# Reshaping a nanobody against a Treponema Hpt domain

The target is an Hpt domain-containing protein from Treponema lecithinolyticum, and the sequence used here may be just one domain of it. The binding site is mostly helical, with leucines and small residues bordered by charged side chains and an acidic loop.

Target sequence: MEENISIEFSQALAGLDGDKDLYKTLLDCWFEEKQFDKTVLEKLIAKDGKISAASYVHRMKGAAGALGAQALFKAAQELENILKEKTQGDIAKACEQMDMLYRKTNAALNAIRTNL

Starting nanobody: QVQLVESGGGLVQAGGSLRLSCAASGSTSSIYIVGWYRQAPGKQRELVAVIVDGIYIKYADSVEGRSTISSDNAKNTVYLQLSSLKPEDTAVYYCNAKKKPSGPVFRFDSYWGQGTQVTVSS

Predicted starting complex, target first:
Amino acid sequence: MEENISIEFSQALAGLDGDKDLYKTLLDCWFEEKQFDKTVLEKLIAKDGKISAASYVHRMKGAAGALGAQALFKAAQELENILKEKTQGDIAKACEQMDMLYRKTNAALNAIRTNL
Amino acid sequence: QVQLVESGGGLVQAGGSLRLSCAASGSTSSIYIVGWYRQAPGKQRELVAVIVDGIYIKYADSVEGRSTISSDNAKNTVYLQLSSLKPEDTAVYYCNAKKKPSGPVFRFDSYWGQGTQVTVSS
Repeated sequence: MEENISIEFSQALAGLDGDKDLYKTLLDCWFEEKQFDKTVLEKLIAKDGKISAASYVHRMKGAAGALGAQALFKAAQELENILKEKTQGDIAKACEQMDMLYRKTNAALNAIRTNL
Repeated sequence: QVQLVESGGGLVQAGGSLRLSCAASGSTSSIYIVGWYRQAPGKQRELVAVIVDGIYIKYADSVEGRSTISSDNAKNTVYLQLSSLKPEDTAVYYCNAKKKPSGPVFRFDSYWGQGTQVTVSS
């Protein structure tokens, strides 16, 4: 079913008052730096603890949501909740899920960026 | 609710500089995106510069290298410094702020200022 990640582009655009220039700017910001790196997350957990790691994930979650990247948003929310100990879960497994969805999301967002 | 007030516009000669201010008041804690837009007579409103999450800054190609967006959190104010001004920069400049929504459906509450006129003479 989910060979490619679907981006909720119409909903995200509507949330920005239909401003395509702003959406493109958010896309450009997204691609100016790596938004998620599982090695960075692992180092944050080991050195600064789960709350610092949760903050790292939270920031990327917000940007993904603004762009309509709902699959990545939901995965980031799940990982954030595990790191904050609001839910039980396997951090390593959730991190791998995030890494996979991040790559697929970037492919889908880049396709949108090319057609703007 | 958020209220935005722009200031700093005026008449300036080509090559000059202006600093525009966008002062925010009200419920400002969840502002996520602050953008400067401009609209010249007979043209559509266009994005000039934006700051996202207080960190990520982007400029329109037309003002790249001639503008700087910055913020002063203590004053709840975002600035747009325009330099090397050209007659084509003549427009009403508007500030827009968008609050971050909650939940998975992303609808930003959006607020506009009244605008400030920038006129660049030859």

All structures and outcomes here are computed, and none has been checked by experiment. Residues are numbered sequentially along each chain, without an antibody numbering scheme. Those labelled "target" belong to the target, and all others to the nanobody.

A script chooses the swaps. Each variant is compared with the parent sequence, meaning the best design up to that point. Because swaps come in pairs, an outcome can seldom be pinned on either one.

## Y32→H + K98→L

Y32 in CDR1 only grazes target G62, A63 and A66. K98 in CDR3 lies against target L16 and L22 and forms a salt bridge with target D17.

Predicted affinity falls, and the parent sequence stays. The variant cannot be placed reliably on the target, so its contacts are unknown. Leucine cannot pair with an aspartate, which makes the loss of lysine's charge one plausible cause.

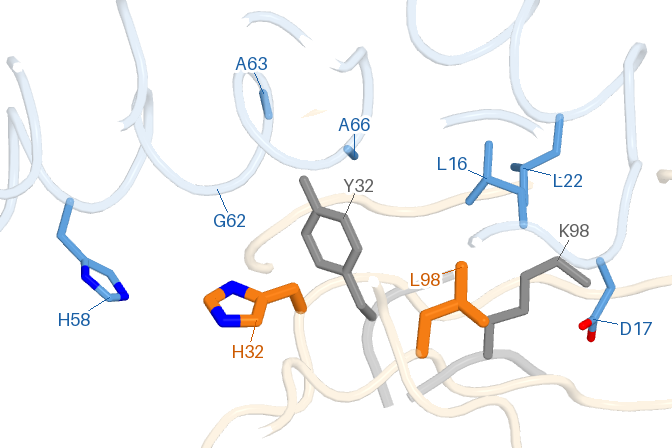
K98→L and Y32→H near target L16, D17, L22, G62, A63 and A66, with old side chains in gray, new ones in orange and target residues in blue. The close-ups each come from a single predicted structure, whose polar contacts are dashed; the discussion ignores those that don't recur across predictions.

## K58→Y + F108→Q

K58 in CDR2 runs along target T25, D28 and C29 and pairs its charge with target E32. F108 in CDR3 covers target G15, L16 and A66.

The pair is predicted to weaken binding greatly and is discarded. Again, no trustworthy pose emerges. Removing a positive charge beside a glutamate and putting a polar amide on a nonpolar patch could both be costly.

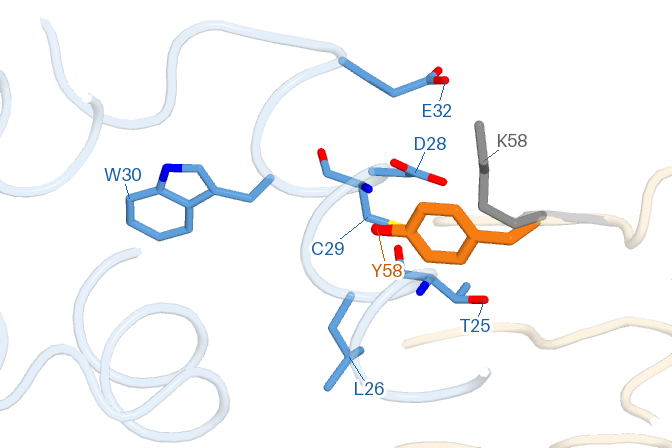
K58→Y near target T25, D28, C29 and E32, with the variant laid onto the earlier design's pose.

## K98→R + R107→Y

K98 spans target L16 and L22 to reach target D17, while R107, also in CDR3, has no lasting contact with the target.

Predicted affinity is essentially unchanged, so the parent sequence stands. R98 preserves the leucine contacts and salt bridge, adding a hydrogen bond to the backbone of target G15. Y107 stays clear. Arginine probably substitutes well because it shares lysine's nonpolar stem and positive tip.

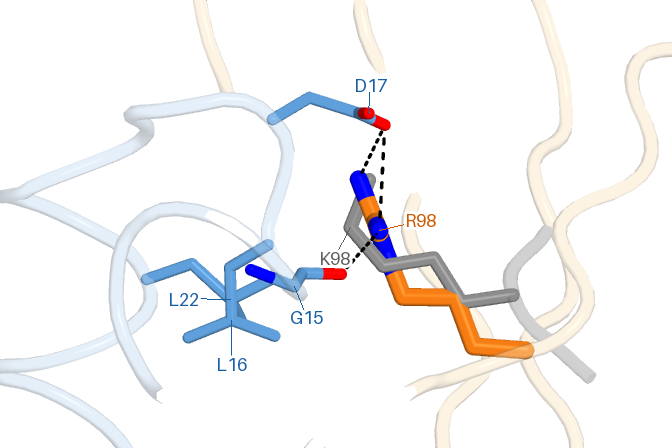
K98→R beside target G15, L16, D17 and L22.

## I33→A + P104→N

I33 in CDR1 rests on target L22 and L26. P104 in CDR3 makes a backbone hydrogen bond to target Q70.

These swaps are expected neither to help nor to hurt, and are not kept. Both new residues lose regular contact with the target, suggesting that the original interactions are dispensable. A contact can be present in a model without contributing much.

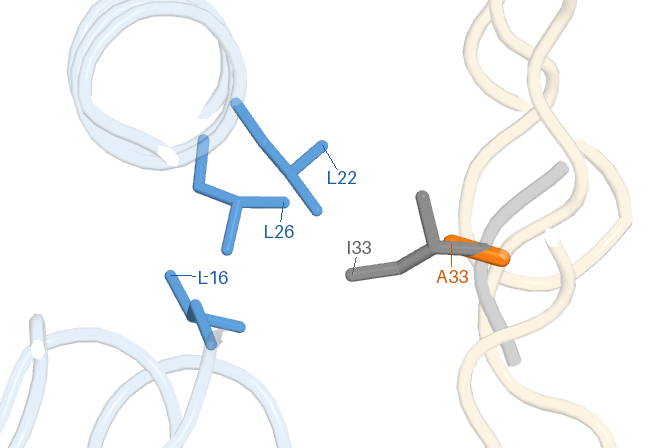
I33→A near target L16, L22 and L26.

## V50→M + F108→V

V50 in CDR2 touches target T25, and F108 lies across target G15, L16 and A66.

The variant is predicted to impair binding and is dropped. M50 meets target L22 instead, while V108 retains target G15 and L16 but no longer reaches target A66. Y32 gains contact with that alanine and K58 hydrogen-bonds to target T25, but framework Y37 loses its hydrogen bond to target D19. Valine may be too small for the patch, though methionine could also disturb the fit.

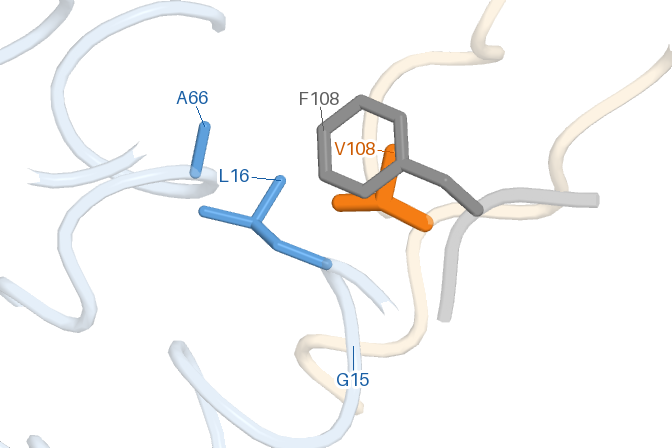
F108→V beside target G15, L16 and A66.

## D53→T + K58→R

Both CDR2 residues form salt bridges: D53 with target R59, and K58 with target E32. K58 also lines target T25, D28 and C29.

Predicted affinity holds about level, and the parent sequence remains. T53 gives up its interaction, whereas R58 keeps the salt bridge and the contact with target T25. The charge at 53 therefore looks expendable here, and arginine seems an adequate stand-in at 58.

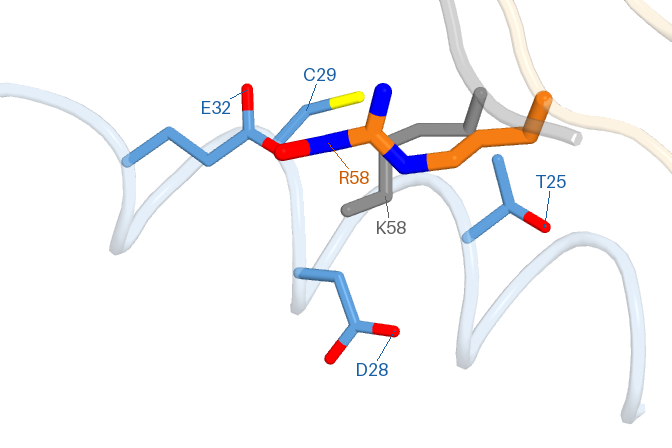
K58→R beside target T25, D28, C29 and E32.

## I55→V + P104→L

I55 in CDR2 just brushes target R59, and the backbone of P104 hydrogen-bonds to target Q70.

No real change in binding is predicted, so neither swap carries forward. V55 settles against target R59, and L104 against target F73 and K74. Y32 engages target G62 and A66, while V50 leaves target T25. The new contacts may simply offset the lost ones.

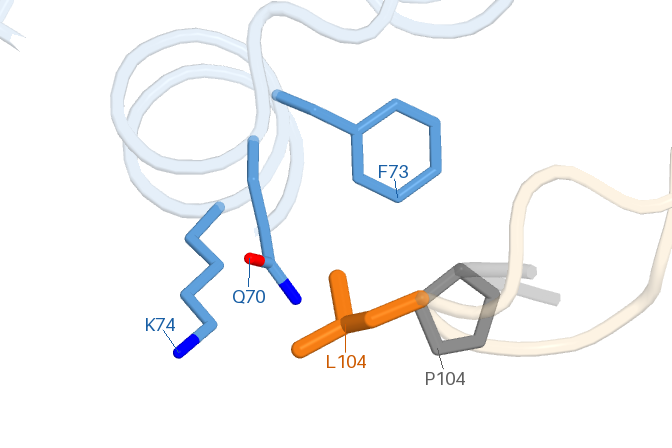
P104→L near target Q70, F73 and K74.

## I33→Y + K100→Q

I33 sits against target L22 and L26. K100 in CDR3 has only glancing contact with target H58 and G62.

Predicted affinity hardly moves, and the parent sequence is retained. The pose does shift: Y33 touches target L16 and hydrogen-bonds to target D17, while Q100 meets target F73 and hydrogen-bonds to the backbone of target G62. Y37 switches its hydrogen bond from target D19 to target D17, and V50 and K58 no longer rest on target T25. This looks like an exchange between comparable arrangements.

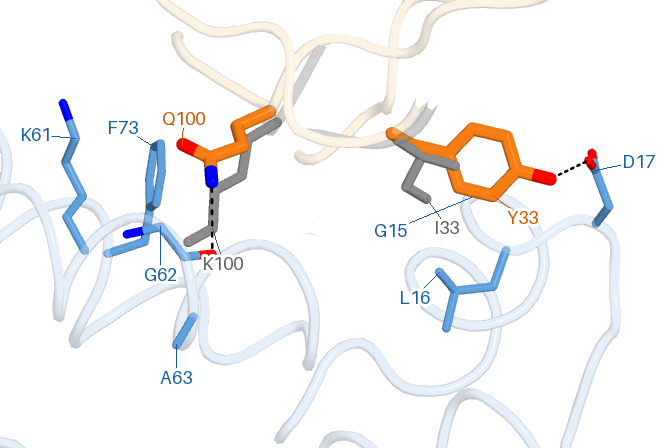
I33→Y and K100→Q near target L16, D17, G62 and F73, with the old binder laid onto the new pose.

## I57→R + S102→P

Neither I57 in CDR2 nor S102 in CDR3 consistently touches the target.

Together the swaps are predicted to strengthen binding, and this variant becomes the parent sequence. R57 and P102 also stay off the target, so contacts do not explain the gain. Proline might steady the loop, or arginine might complement the site's acidic residues from a distance.

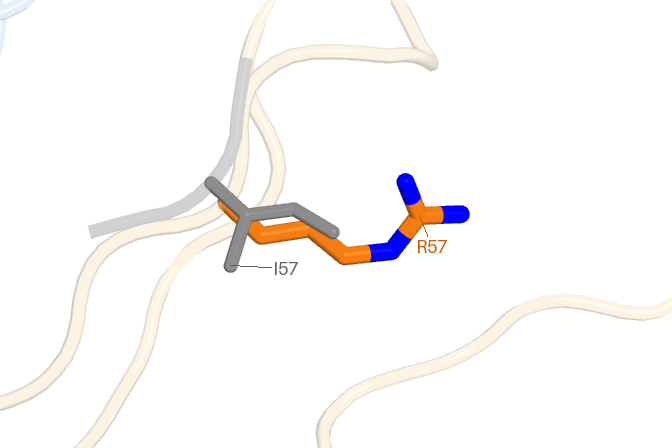
I57→R, with no target residue close enough to be drawn.

## Y32→F + F106→W

Y32 skims target G62, A63 and A66, while F106 in CDR3 lies over target G65.

This combination is expected to hurt binding and is set aside. F32 presses on target G62 and A63. W106 contacts target Q11 and Q70 instead of the glycine, and F108 loses a backbone hydrogen bond with target G15. The larger ring may fit poorly against the helix, although the missing hydroxyl at 32 could also matter.

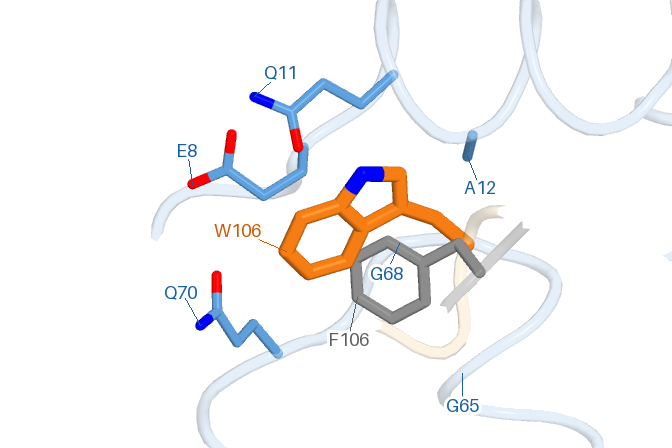
F106→W near target Q11, G65 and Q70.

## P101→L + V105→T

P101 and V105 both sit in CDR3 without any persistent target contact.

Predicted affinity rises sharply, and both swaps enter the parent sequence. L101 remains off the target, and T105 only brushes target F73. Elsewhere, F106 gains target G62 and A66, and framework L47 gains target L22. F108 loses its backbone hydrogen bond with target G15, and K58 lies less snugly against target E32 while keeping the salt bridge. The effect is probably indirect, perhaps a change in loop shape that seats F106 better.

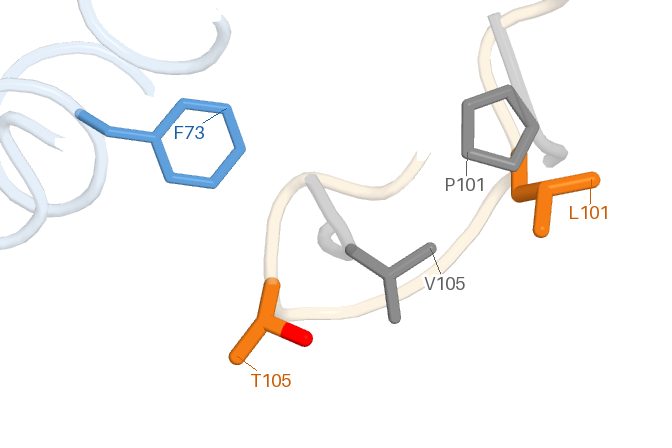
V105→T and P101→L, shown with target F73.

## K98→W + F106→G

K98 still joins target L16, L22 and D17. F106 now spreads over target G62, G65, A66 and F73.

A drop in affinity is predicted, leaving the parent sequence in place. W98 touches the same residues as lysine but cannot form the salt bridge. G106 makes a backbone hydrogen bond with target G65 in place of the ring's broad contact. Y37 and L47 lose packing, and Y56 loses its hydrogen bond to target E33. Both the missing charge and the missing ring are likely contributors.

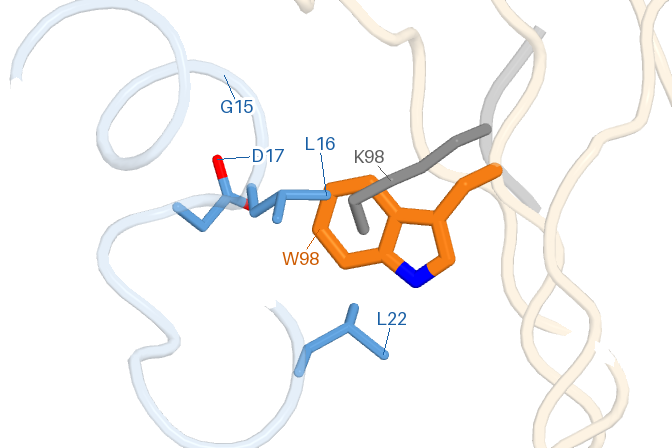
K98→W beside target G15, L16, D17 and L22.

## K58→N + F108→W

K58 lies along target T25 and C29 and bridges to target E32. F108 rests on target L16 and A66.

The swaps are predicted to weaken binding and are not adopted. N58 touches and hydrogen-bonds to target T25 but loses the salt bridge. W108 keeps the old contacts and adds target G15. Since the ring stays engaged, the lost charge is a reasonable suspect, though tryptophan's bulk is not ruled out.

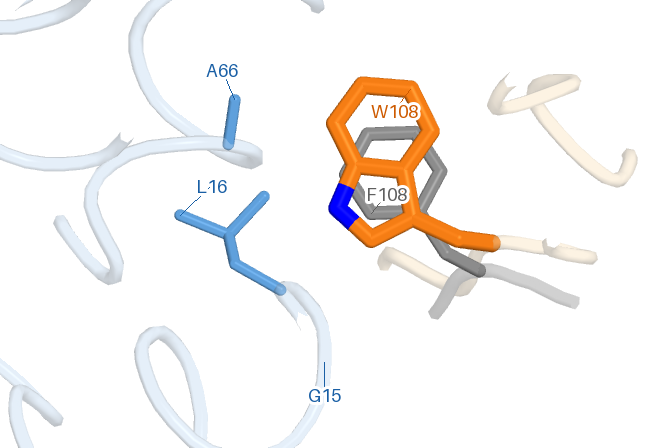
F108→W beside target G15, L16 and A66.

## V52→D + D53→W

V52 in CDR2 leans on target L26, and neighbouring D53 pairs with target R59.

Predicted affinity falls steeply, and the variant is rejected. D52 remains against target L26, while W53 moves onto target G62, A63 and A66. V50 regains target T25 and Y56 hydrogen-bonds to target Q35, but Y37 loses packing against target D19. The earlier D53→T variant tolerated losing the salt bridge, so a charge pressed against leucine, or crowding by tryptophan, is the likelier explanation.

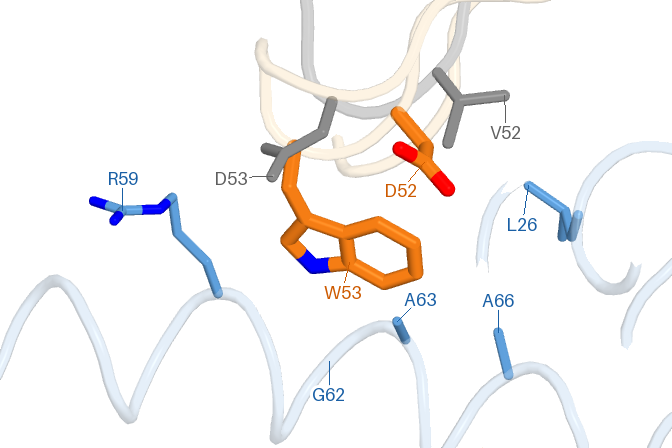
D53→W and V52→D near target L26, R59, G62, A63 and A66.

## S30→N + Y56→D

S30 in CDR1 makes no regular target contact. Y56 in CDR2 touches target C29 and hydrogen-bonds to target E33.

This variant is predicted to improve binding and takes over as the parent sequence. N30 stays away from the target. D56 keeps the cysteine contact and trades the hydrogen bond for a salt bridge with target R59, which D53 also engages. That charge pairing is the most visible explanation, though a contribution from N30 cannot be excluded.

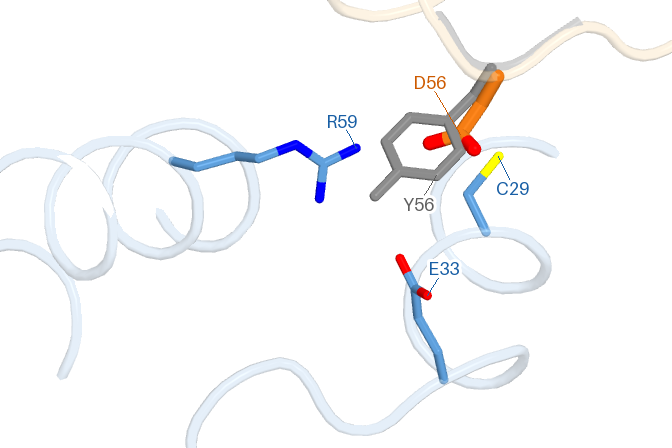
Y56→D among target C29, E33 and R59.

## D56→Y + L101→P

Both swaps restore starting residues. D56 contacts target C29 and pairs with target R59, while L101 does not engage the target.

The reversal is expected to hurt binding badly, so D56 and L101 stay. Y56 returns to target C29 and E33 without the salt bridge, and P101 remains out of contact. P104 picks up target F73 and F106 picks up target Q11, but F106 leaves target A66, V50 leaves target L22, and Y32 loses a hydrogen bond to the backbone of target A63. This supports a role for D56, L101 or both in the earlier gains.

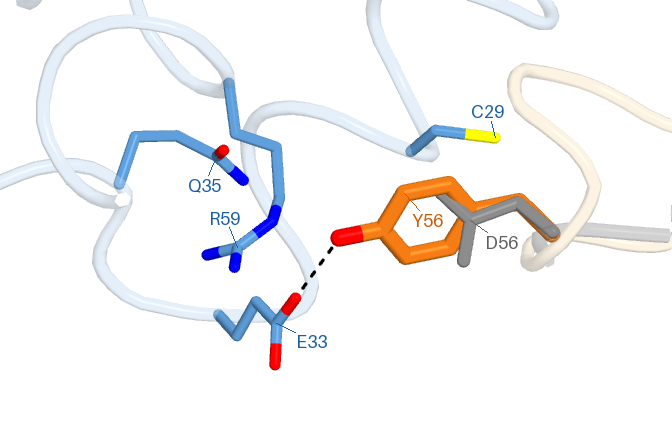
D56→Y near target C29, E33, Q35 and R59.

## K98→T + T105→F

K98 crosses target L16 and L22 to pair with target D17. T105 lightly touches target Q70, F73 and K74.

A large loss of affinity is predicted, and the parent sequence is kept. T98 merely skims target G15 and L16, as F105 does target Q11 and Q70. Despite new contacts from Y32, I55 and F106, the F106 ring slips off target A66 and F108 off target L16. Threonine lacks both lysine's reach and its charge, which probably matters, although F105 may also unsettle the loop.

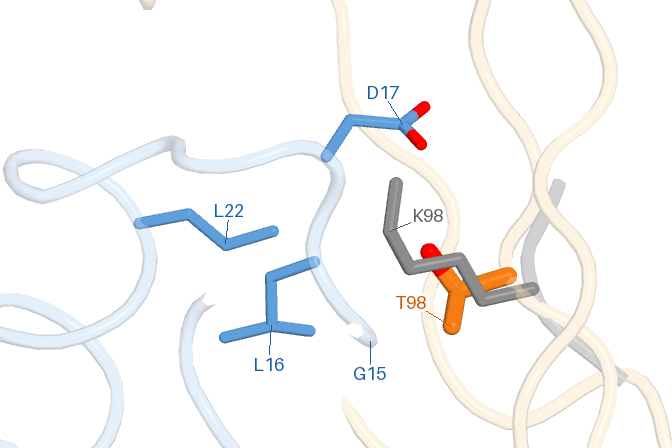
K98→T near target G15, L16, D17 and L22.

## K100→N + F108→H

K100 grazes target H58, and F108 covers target L16 and A66.

The pair is predicted to impair binding severely and is not carried forward. N100 loses contact, and H108 holds only target A66. Y32 gains a hydrogen bond to the backbone of target G62, but D56 leaves target C29 and approaches the like-charged target E33. Histidine's smaller, more polar ring is plausibly a poor cover for the leucine.

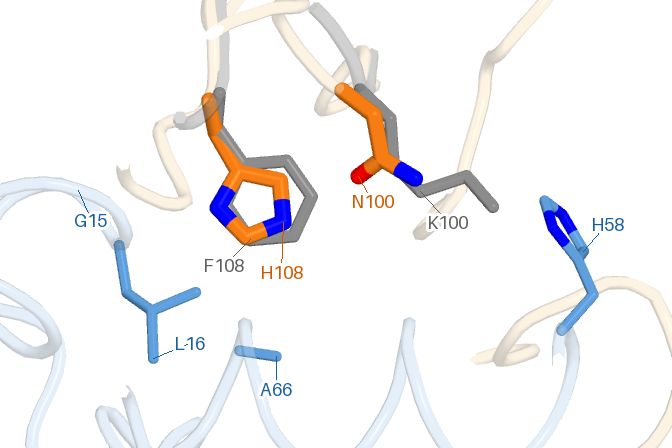
F108→H and K100→N near target G15, L16, H58 and A66.

## The resulting design

The best design overall carries S30→N + Y56→D + I57→R + P101→L + S102→P + V105→T. Its predicted affinity is far higher than that of the starting nanobody, and its interface is modelled with confidence.

Final sequence: QVQLVESGGGLVQAGGSLRLSCAASGSTSNIYIVGWYRQAPGKQRELVAVIVDGIDRKYADSVEGRSTISSDNAKNTVYLQLSSLKPEDTAVYYCNAKKKLPGPTFRFDSYWGQGTQVTVSS

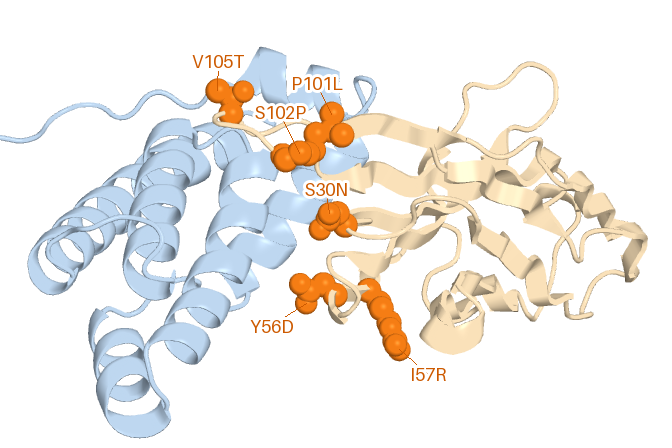
The final complex, with the target in pale blue, the binder in pale orange and side chains that differ from the start as orange spheres.

## What this target wants from a binder

The predictions favor long, positive side chains at 98, crossing target L16 and L22 to reach target D17, and at 58, facing target E32. Lysine or arginine appears to serve, whereas every variant with a neutral residue at either position has lower predicted affinity. They also favor aspartate at 56, paired with target R59, where D53 seems more dispensable.

Phenylalanine is the favored residue at 106, over target G62, G65, A66 and F73, and at 108, over target L16 and A66. No variant with a larger, smaller or more polar replacement matches its parent sequence, although each also carries another swap. Y32 against target G62 and A63, and nonpolar V52 against target L26, are worth keeping on similar evidence. Y37 and S110 supply hydrogen bonds to target D19 and D17, and L47 rests on target D21 and L22, but these positions were never varied.

Positions 33, 55, 104 and 107 look tolerant. Residues with little or no contact still deserve attention, since the largest predicted gain comes with L101 and T105, and another with R57 and P102. The models argue against neutralizing 58 or 98, replacing either phenylalanine, putting polar groups against the target's leucines, or adding bulk for the sake of extra contacts.